Designing an antibody Fv against a bacterial antibiotic biosynthesis monooxygenase

This site on a bacterial antibiotic biosynthesis monooxygenase posed a mixed chemical problem. Aromatic and other nonpolar side chains lay among lysines, an arginine and acidic residues, so a binder had to cover greasy surface while accommodating both kinds of charge. All structures here were modeled, and every effect on binding is a prediction drawn from them.

Target: MGIARQYVLKAAPGRGDELATALRALADRVRAVPGCEGVEILGDLADEHRFVLLERWASMEAHKRSADLLPKDSFAEVMSILGAKPEAANLTPLHSS

Starting design: VH: QVQLVQSGGGVVQPGRSLKLSCLASGYTFTKYDMNWVKQRPGRGLEWIGRIDVGNGDTHYNQDFKDRFTISRDKSKNTLYLQMNSLRPEDTAVYYCAREDRVKLGDWGQGTLVTVSS VL: DIQMTQSPSTLSASVGDRVTITCKASENIFNFVSWYQQKPGKAPKLLIYGASTLQTGVPSRFSGSGSGTDFTLTISSLQPDDFATYYCGQNFFESGTFGQGTKVEVK

Predicted complex (target, then binder):
Amino acid sequence: MGIARQYVLKAAPGRGDELATALRALADRVRAVPGCEGVEILGDLADEHRFVLLERWASMEAHKRSADLLPKDSFAEVMSILGAKPEAANLTPLHSS
Amino acid sequence: QVQLVQSGGGVVQPGRSLKLSCLASGYTFTKYDMNWVKQRPGRGLEWIGRIDVGNGDTHYNQDFKDRFTISRDKSKNTLYLQMNSLRPEDTAVYYCAREDRVKLGDWGQGTLVTVSS
Amino acid sequence: DIQMTQSPSTLSASVGDRVTITCKASENIFNFVSWYQQKPGKAPKLLIYGASTLQTGVPSRFSGSGSGTDFTLTISSLQPDDFATYYCGQNFFESGTFGQGTKVEVK
């Protein structure tokens, strides 16, 4: 069953553009992983430092396997730019239009 | 050098309250998150919660959020844990720890709280 | 919340042994695991962070590896000072968590 993986990420002050660039690079790497069906990066219109990374996976197992298929330091650049801890959630798609 | 000196423990009866203190020195107090960690006798480490010392925002383990409150006094470089409605299972050593991003690198010496009738 | 499951819970070993402790996270935490050592009556001491980075002052016989969900702490040649309880932990997400601990004791 397909799932979505959501991250909420906040850049350190003044580093929003840097985070956006790092997230695009991460998204390209994640999109190449078997079982990844798409990756979106959304910026918060009210807060230039806040971003949502949304990943679509064919299954929870595919998402869990991605840890073995991505370089060990794949998230390190993103973490170095953050001003707050990321939030994460596993979501079930209920409707798409 | 970072020092975290804890105080405020003791023996209390069930249903009472207790406030623990953690005095920080050797660094800029407002620049790091501070955490509280519980350890029951002979048991593992249990994360209670965290405070952003600068802005005061808190995050709690769900098991503690209704009875425990984390606060700080920036002018005194002191972190607090207010524990209410204490139960026998709250008998434990309580640690404060300074967080540097994703690691807990500096720990206080621990404070024993005993909840006993 | 992320669960951290350590294995084994207790390990009997002799001085000189190679000791391996594993930690499995219920979700991908990339490389953001830390390892702590605790001796009776003492506060935990950070050994390793970022899965493999040795904290300053920690002996080089300690090493860490892994990424994603599976992580390992290795002591290459156990010393008398290394009999202790070891914890993995993560503070990557807003709610921090620890493994249940692994006690390394004299065989």
């Amino acid at each position: 069953m397909g799932i979505a993986r959501q991250y909420v990420l906040k850049a350190a002050p003044g580093r929003g553009d840097e985070l956006a660039t790092a997230l695009r690079a991460l998204a390209d790497r994640v999109r190449a992983v078997p079982g990844c069906e798409g990756v979106e990066i959304l910026g918060d219109l009210a807060d230039e430092h806040r971003f949502v990374l949304l990943e679509r996976w064919a299954s929870m197992e595919a998402h869990k396997r991605s840890a073995d298929l991505l370089p060990k330091d794949s998230f390190a650049e993103v973490m170095s730019i953050l001003g707050a801890k990321p939030e994460a959630a596993n979501l079930t798609p209920l409707h798409s239009s | 050098q970072v020092q975290l000196v804890q105080s405020g423990g003791g023996v209390v009866q069930p249903g009472r309250s207790l406030k623990l203190s953690c005095l920080a020195s050797g660094y800029t107090f407002t620049k790091y998150d501070m955490n509280w960690v519980k350890q029951r006798p002979g048991r593992g480490l249990e994360w209670i919660g965290r405070i952003d010392v600068g802005n005061g925002d808190t995050h709690y383990n769900q098991d503690f959020k209704d009875r425990f409150t984390i606060s700080r006094d920036k002018s005194k470089n002191t972190l607090y844990l207010q524990m209410n409605s204490l139960r026998p299972e709250d008998t434990a050593v309580y640690y404060c720890a300074r967080e540097d991003r994703v690691k807990l690198g500096d720990w206080g010496q621990g404070t024993l709280v005993t909840v006993s009738s | 919340d992320i669960q951290m499951t350590q294995s084994p819970s207790t390990l009997s070993a002799s001085v000189g042994d190679r000791v391996t402790i594993t930690c499995k996270a219920s979700e991908n935490i990339f490389n953001f695991v830390s390892w702590y050592q605790q001796k009776p009556g003492k506060a935990p001491k950070l050994l390793i962070y970022g899965a493999s980075t040795l904290q300053t002052g920690v002996p080089s016989r300690f090493s860490g590896s892994g990424s994603g969900t599976d992580f390992t702490l290795t002591i290459s040649s156990l010393q008398p000072d290394d009999f202790a309880t070891y914890y993995c932990g993560q503070n990557f997400f807003e709610s921090g968590t620890f493994g249940q601990g692994t006690k390394v004791e004299v065989k």

Numbering is sequential along each chain. Binder residues carry VH or VL, and unprefixed residues belong to the target. Each variant was made from, and compared with, the working design, meaning the best so far.

Variant 1. VL N31H replaced a CDR-L1 asparagine that only grazed K72. Binding was expected to be about as strong as before, and the edit was not kept. The binder adopted a different pose, with histidine lying against S80 and hydrogen-bonding to the backbone of S80 and L82, apparently for no net gain.

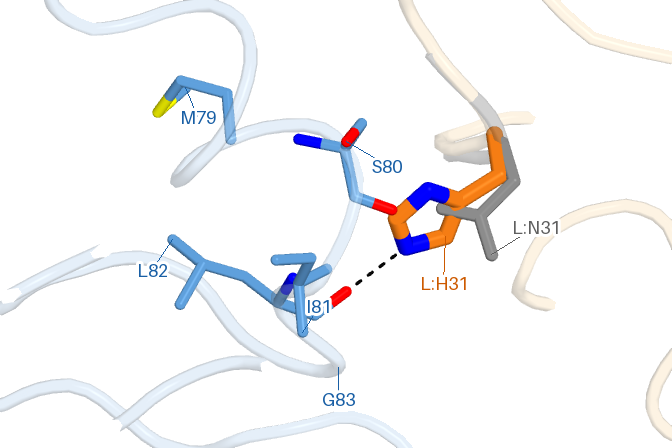
VL N31H near target M79, S80 and L82, with the old binder laid onto the new pose, the old side chain gray, the new one orange and target residues blue. In every panel, a dashed line is a polar contact in that particular model; the description keeps to bonds found in a majority of the models.

Variant 2. VL N31W changed the same loosely engaged asparagine. The result was predicted to be a far better binder, and it became the working design. Tryptophan packed on K72 and F75, while VL N28 gained hydrogen bonds with R5 and the H63 backbone. The broad indole likely covered nonpolar surface that asparagine could not reach.

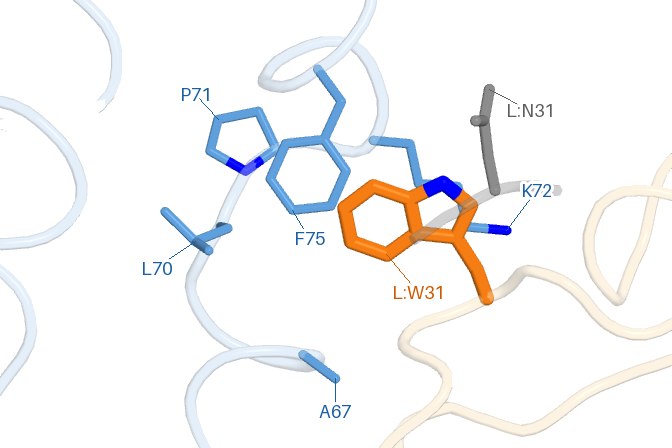
VL N31W with target A67, L70, P71, K72 and F75.

Variant 3. VL G50S changed a CDR-L2 glycine whose backbone hydrogen-bonded to K72, and VL F92Y changed a CDR-L3 ring resting on M79 and P86. The predicted effect was much weaker binding, and both were discarded. No reliable pose emerged, leaving the cause unresolved.

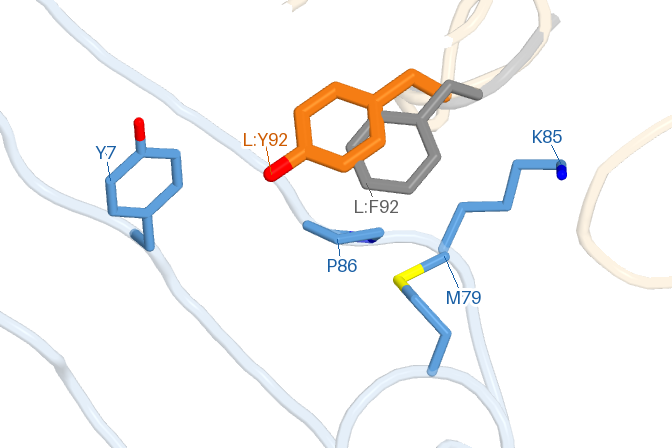
VL F92Y with target Y7, M79, K85 and P86.

Variant 4. VL F92I alone replaced the ring against M79 and P86. Introducing it brought a large predicted decline in binding, and it was dropped. Isoleucine only skimmed M79, K85 and P86, and the backbone hydrogen bond from VL E94 to P86 disappeared. Hydrophobicity seemed insufficient without the ring's reach and shape.

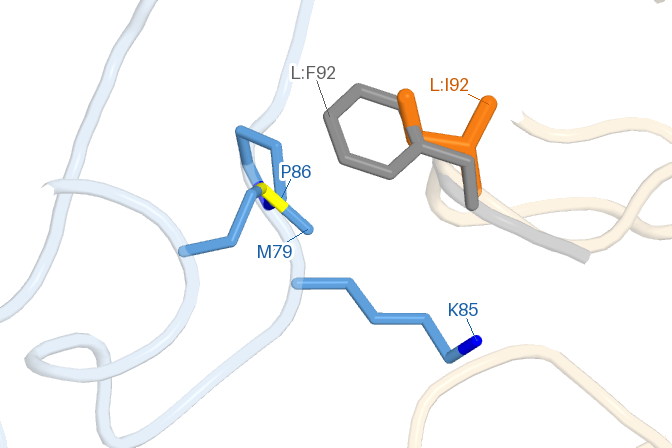
VL F92I with target M79, K85 and P86.

Variant 5. VH R50Y replaced a CDR-H2 arginine packed on K85. VL E94Q replaced a CDR-L3 glutamate that bonded to P86 through its backbone and lay against the like-charged E87. Predicted binding improved, and both edits entered the working design. Tyrosine kept the K85 packing, and glutamine kept the P86 and E87 contacts. Removing like charges near K85 and E87 plausibly helped, though neither edit was tested alone.

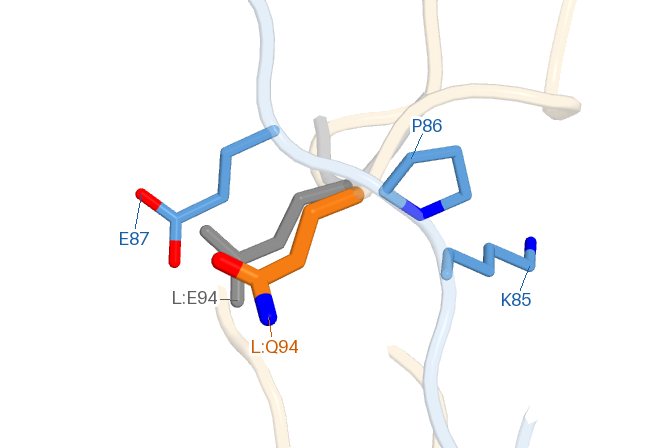
VL E94Q with target K85, P86 and E87.

Variant 6. VL W31N removed the indole from A67, P71, K72 and F75, while VL Q94D replaced the glutamine beside P86 and E87. Binding was expected to be far weaker, so neither was kept. Asparagine scarcely reached K72, and aspartate lost the P86 bond and put negative charge back near E87. Either could have contributed.

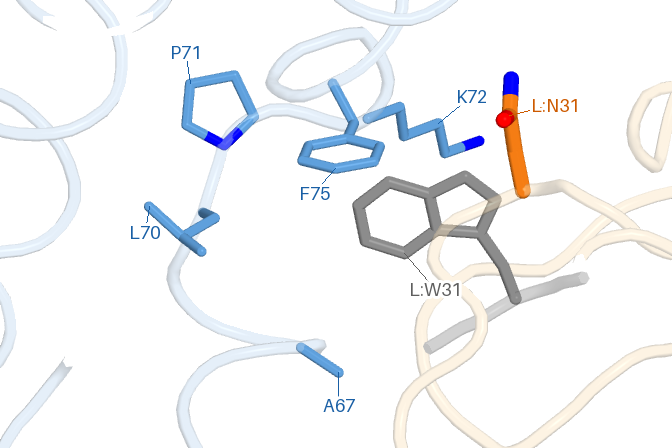
VL W31N with target A67, L70, P71, K72 and F75.

Variant 7. VL G50V added a branched side chain where the backbone bonded to K72. This was predicted to be a neutral change, and the working design stood. The hydrogen bond survived and valine made no new contact, suggesting room for a side chain but little to gain from this one.

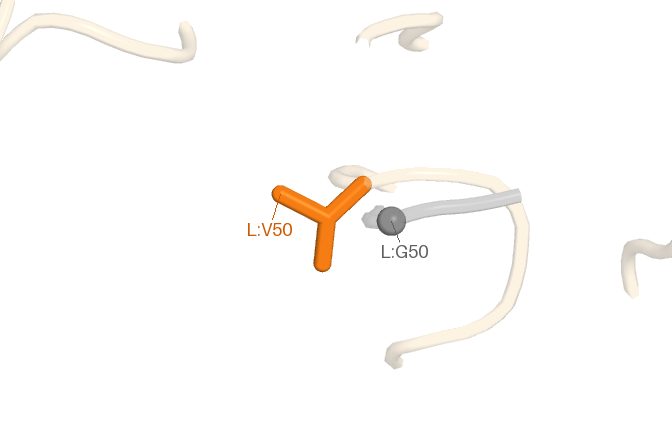
VL G50V, with no target residue close enough to be drawn.

Variant 8. In CDR-L3, VL N91G changed a residue whose backbone bonded to K85, and VL S95P changed one with no steady target contact. The predicted effect was much stronger binding, and both were carried forward. Glycine kept the bond and proline made no steady contact, but VH Y50 gained a hydrogen bond to the K85 backbone and VH H59 packed on A84. The pair may have reshaped the loop and let VH settle closer, with each edit's share unknown.

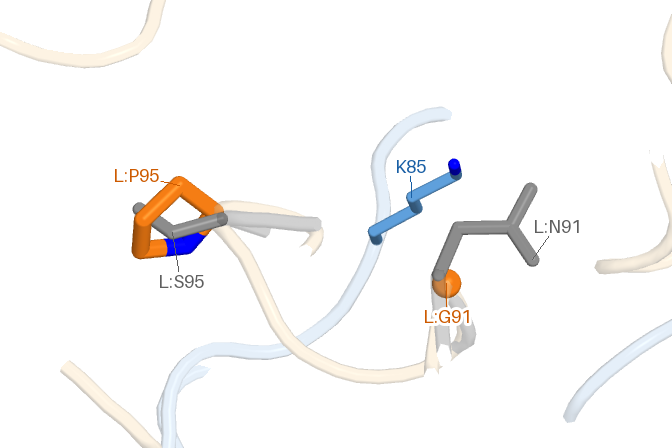
VL N91G and VL S95P with target K85.

Variant 9. VL F30H replaced a CDR-L1 phenylalanine packed on A67 and F75. Introducing it caused a steep predicted decline in binding, and phenylalanine was retained. Histidine hydrogen-bonded to Y7 and still met F75, but lost A67. The new bond apparently could not repay the loss of a larger, nonpolar ring.

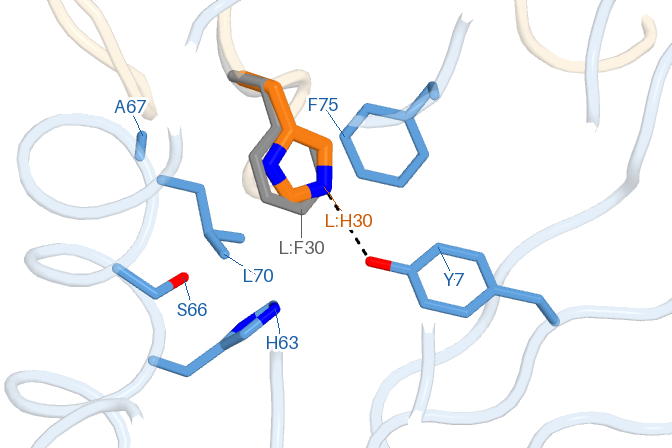
VL F30H with target Y7, A67, L70 and F75.

Variant 10. VH E99K reversed the charge of a CDR-H3 glutamate salt-bridged to K85. Predicted binding was severely impaired, and the edit was rejected. The model found no dependable pose, but exchanging attraction to K85 for repulsion was the likely cause.

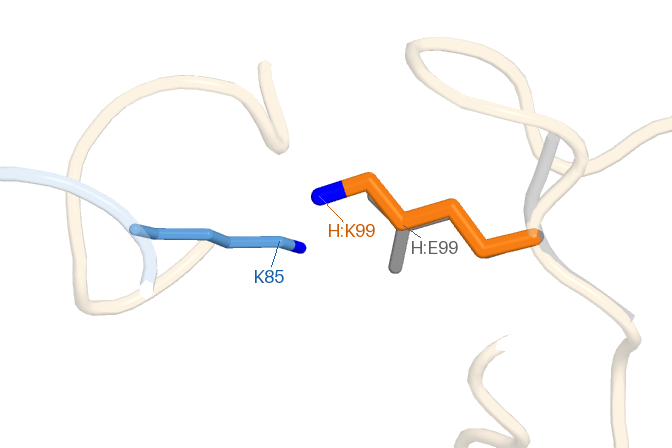
VH E99K with target K85, the variant laid onto the earlier design's pose.

Variant 11. VL S52D changed a CDR-L2 serine hydrogen-bonded to K72, and VL F93Y changed a CDR-L3 ring packed on Y7, P86 and A88. Binding was expected to be much weaker, and both were dropped. Aspartate formed a salt bridge with K72, and tyrosine kept the packing while bonding to R5. However, the VL N28 bond to R5 vanished, as did the packing of VL W31 on A67 and of VH H59 on A84. The new polar contacts may have displaced better ones.

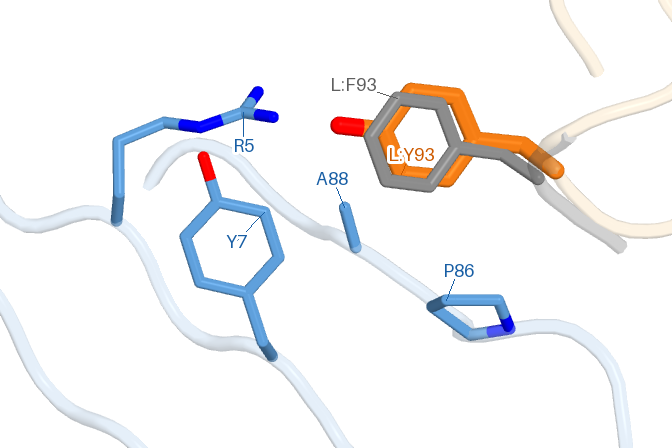
VL F93Y with target R5, Y7, P86 and A88.

Variant 12. VL F30N put a small amide in place of the ring on A67 and F75. The variant was predicted to be a far worse binder and was set aside. No trustworthy pose was obtained, but together with the histidine result it suggested a need for nonpolar bulk here.

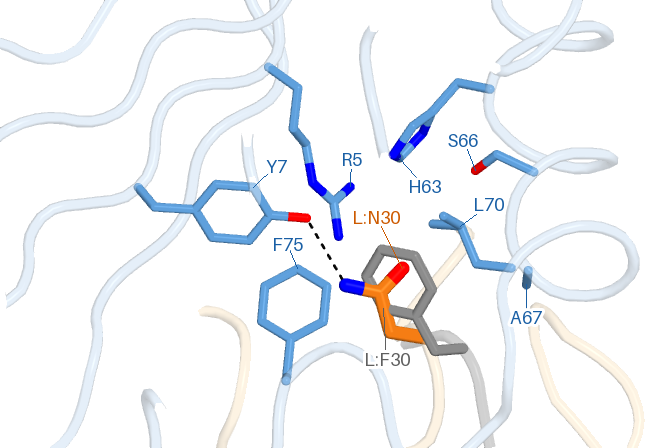
VL F30N with target Y7, A67, L70 and F75.

Variant 13. VL N28Y replaced a CDR-L1 asparagine that hydrogen-bonded to R5 and H63 and packed on H63 and K64. VL F92D replaced the ring on M79 and P86. The computed effect was far weaker binding, and neither was kept. The pose was uncertain, so crowding near H63 and charge against nonpolar surface both remained possible explanations.

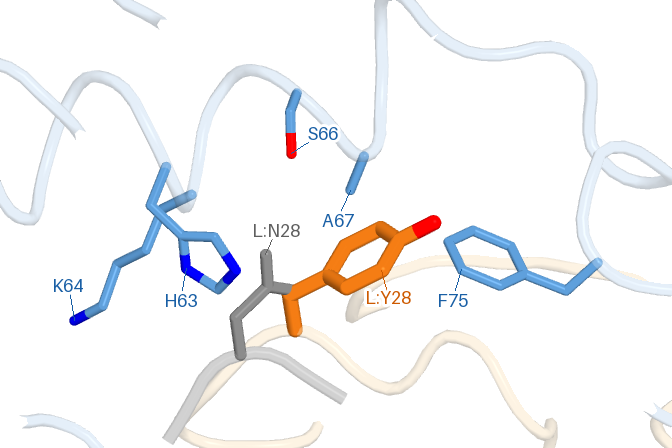
VL N28Y with target H63, K64, S66 and A67.

Variant 14. VL G50R changed the glycine bonded to K72, and VL F92Y again changed the ring on M79 and P86. Introducing them gave a predicted decline in binding, and the working design stood. Arginine bonded to the K72 backbone and tyrosine kept the packing, so the contacts did not explain the loss. Both variants containing VL Y92 fared poorly, but each also altered VL G50.

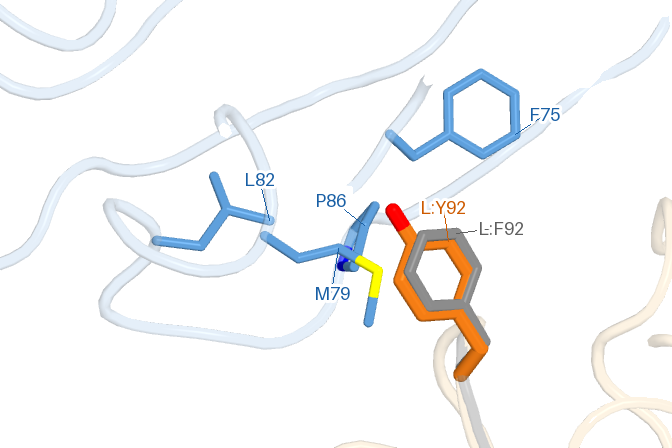
VL F92Y with target F75, M79, L82 and P86.

Variant 15. VL W31N alone removed the indole, which now covered A67, L70, P71, K72 and F75. Predicted binding was greatly impaired, and tryptophan stayed. Asparagine merely brushed K72, and VL N28 lost its hydrogen bond to H63 and its packing on K64. Tryptophan thus appeared to support neighboring contacts as well as its own.

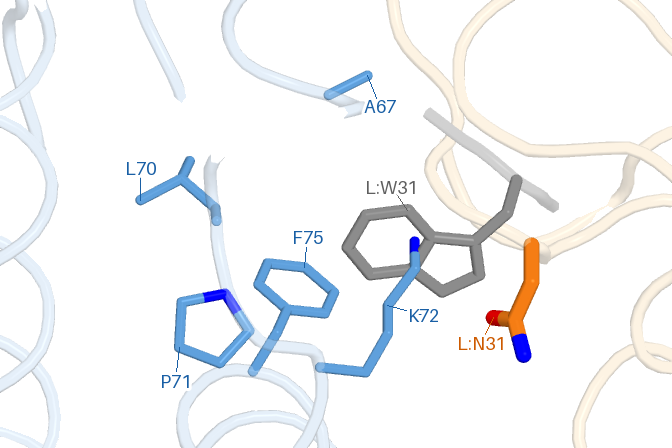
VL W31N with target A67, L70, P71, K72 and F75.

Variant 16. VL E27V replaced a CDR-L1 glutamate salt-bridged to R5, and VL W31Y replaced the indole on the patch around F75. Binding was expected to be much weaker, and both were discarded. The pose shifted, with valine packing on R5 and H63 and tyrosine only grazing K72 and M79. The lost salt bridge and the smaller ring could each have mattered.

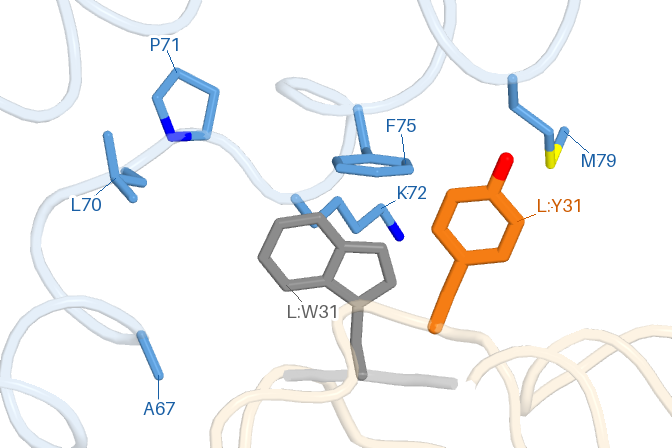
VL W31Y with target A67, L70, P71, K72, F75 and M79.

The best design overall was variant 8, carrying VH R50Y and VL N31W, N91G, E94Q and S95P. It had a confidently modeled interface and was predicted to bind far better than the start.

Final design: VH: QVQLVQSGGGVVQPGRSLKLSCLASGYTFTKYDMNWVKQRPGRGLEWIGYIDVGNGDTHYNQDFKDRFTISRDKSKNTLYLQMNSLRPEDTAVYYCAREDRVKLGDWGQGTLVTVSS VL: DIQMTQSPSTLSASVGDRVTITCKASENIFWFVSWYQQKPGKAPKLLIYGASTLQTGVPSRFSGSGSGTDFTLTISSLQPDDFATYYCGQGFFQPGTFGQGTKVEVK

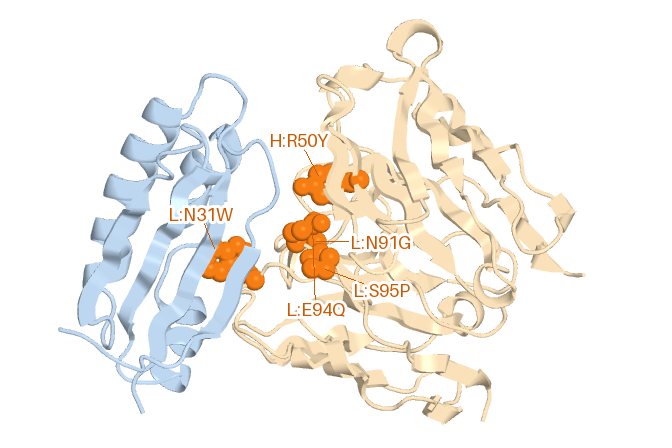
The whole final complex, with the target pale blue, the binder pale orange and side chains that differ from the start as orange spheres.

The predictions favored large aromatic side chains over the target's nonpolar surface: VL W31 across the helix and loop from A67 to F75, VL F30 on A67 and F75, and VL F92 on M79 and P86. VL F93 covered Y7, P86 and A88, though it was never changed alone. K85 was best served by an acidic partner at VH 99, and the favored design also had an acid at VL 27 facing R5 and an asparagine at VL 28 bonding to R5 and H63.

Two pairs were favored, each tested only together: neutral VH Y50 and VL Q94 beside K85 and E87, and VL G91 with VL P95 in CDR-L3. The predictions argued against like charges near K85 or E87, against smaller or more polar replacements for the rings at VL 30, 31 and 92, and against giving up nonpolar packing for an extra hydrogen bond.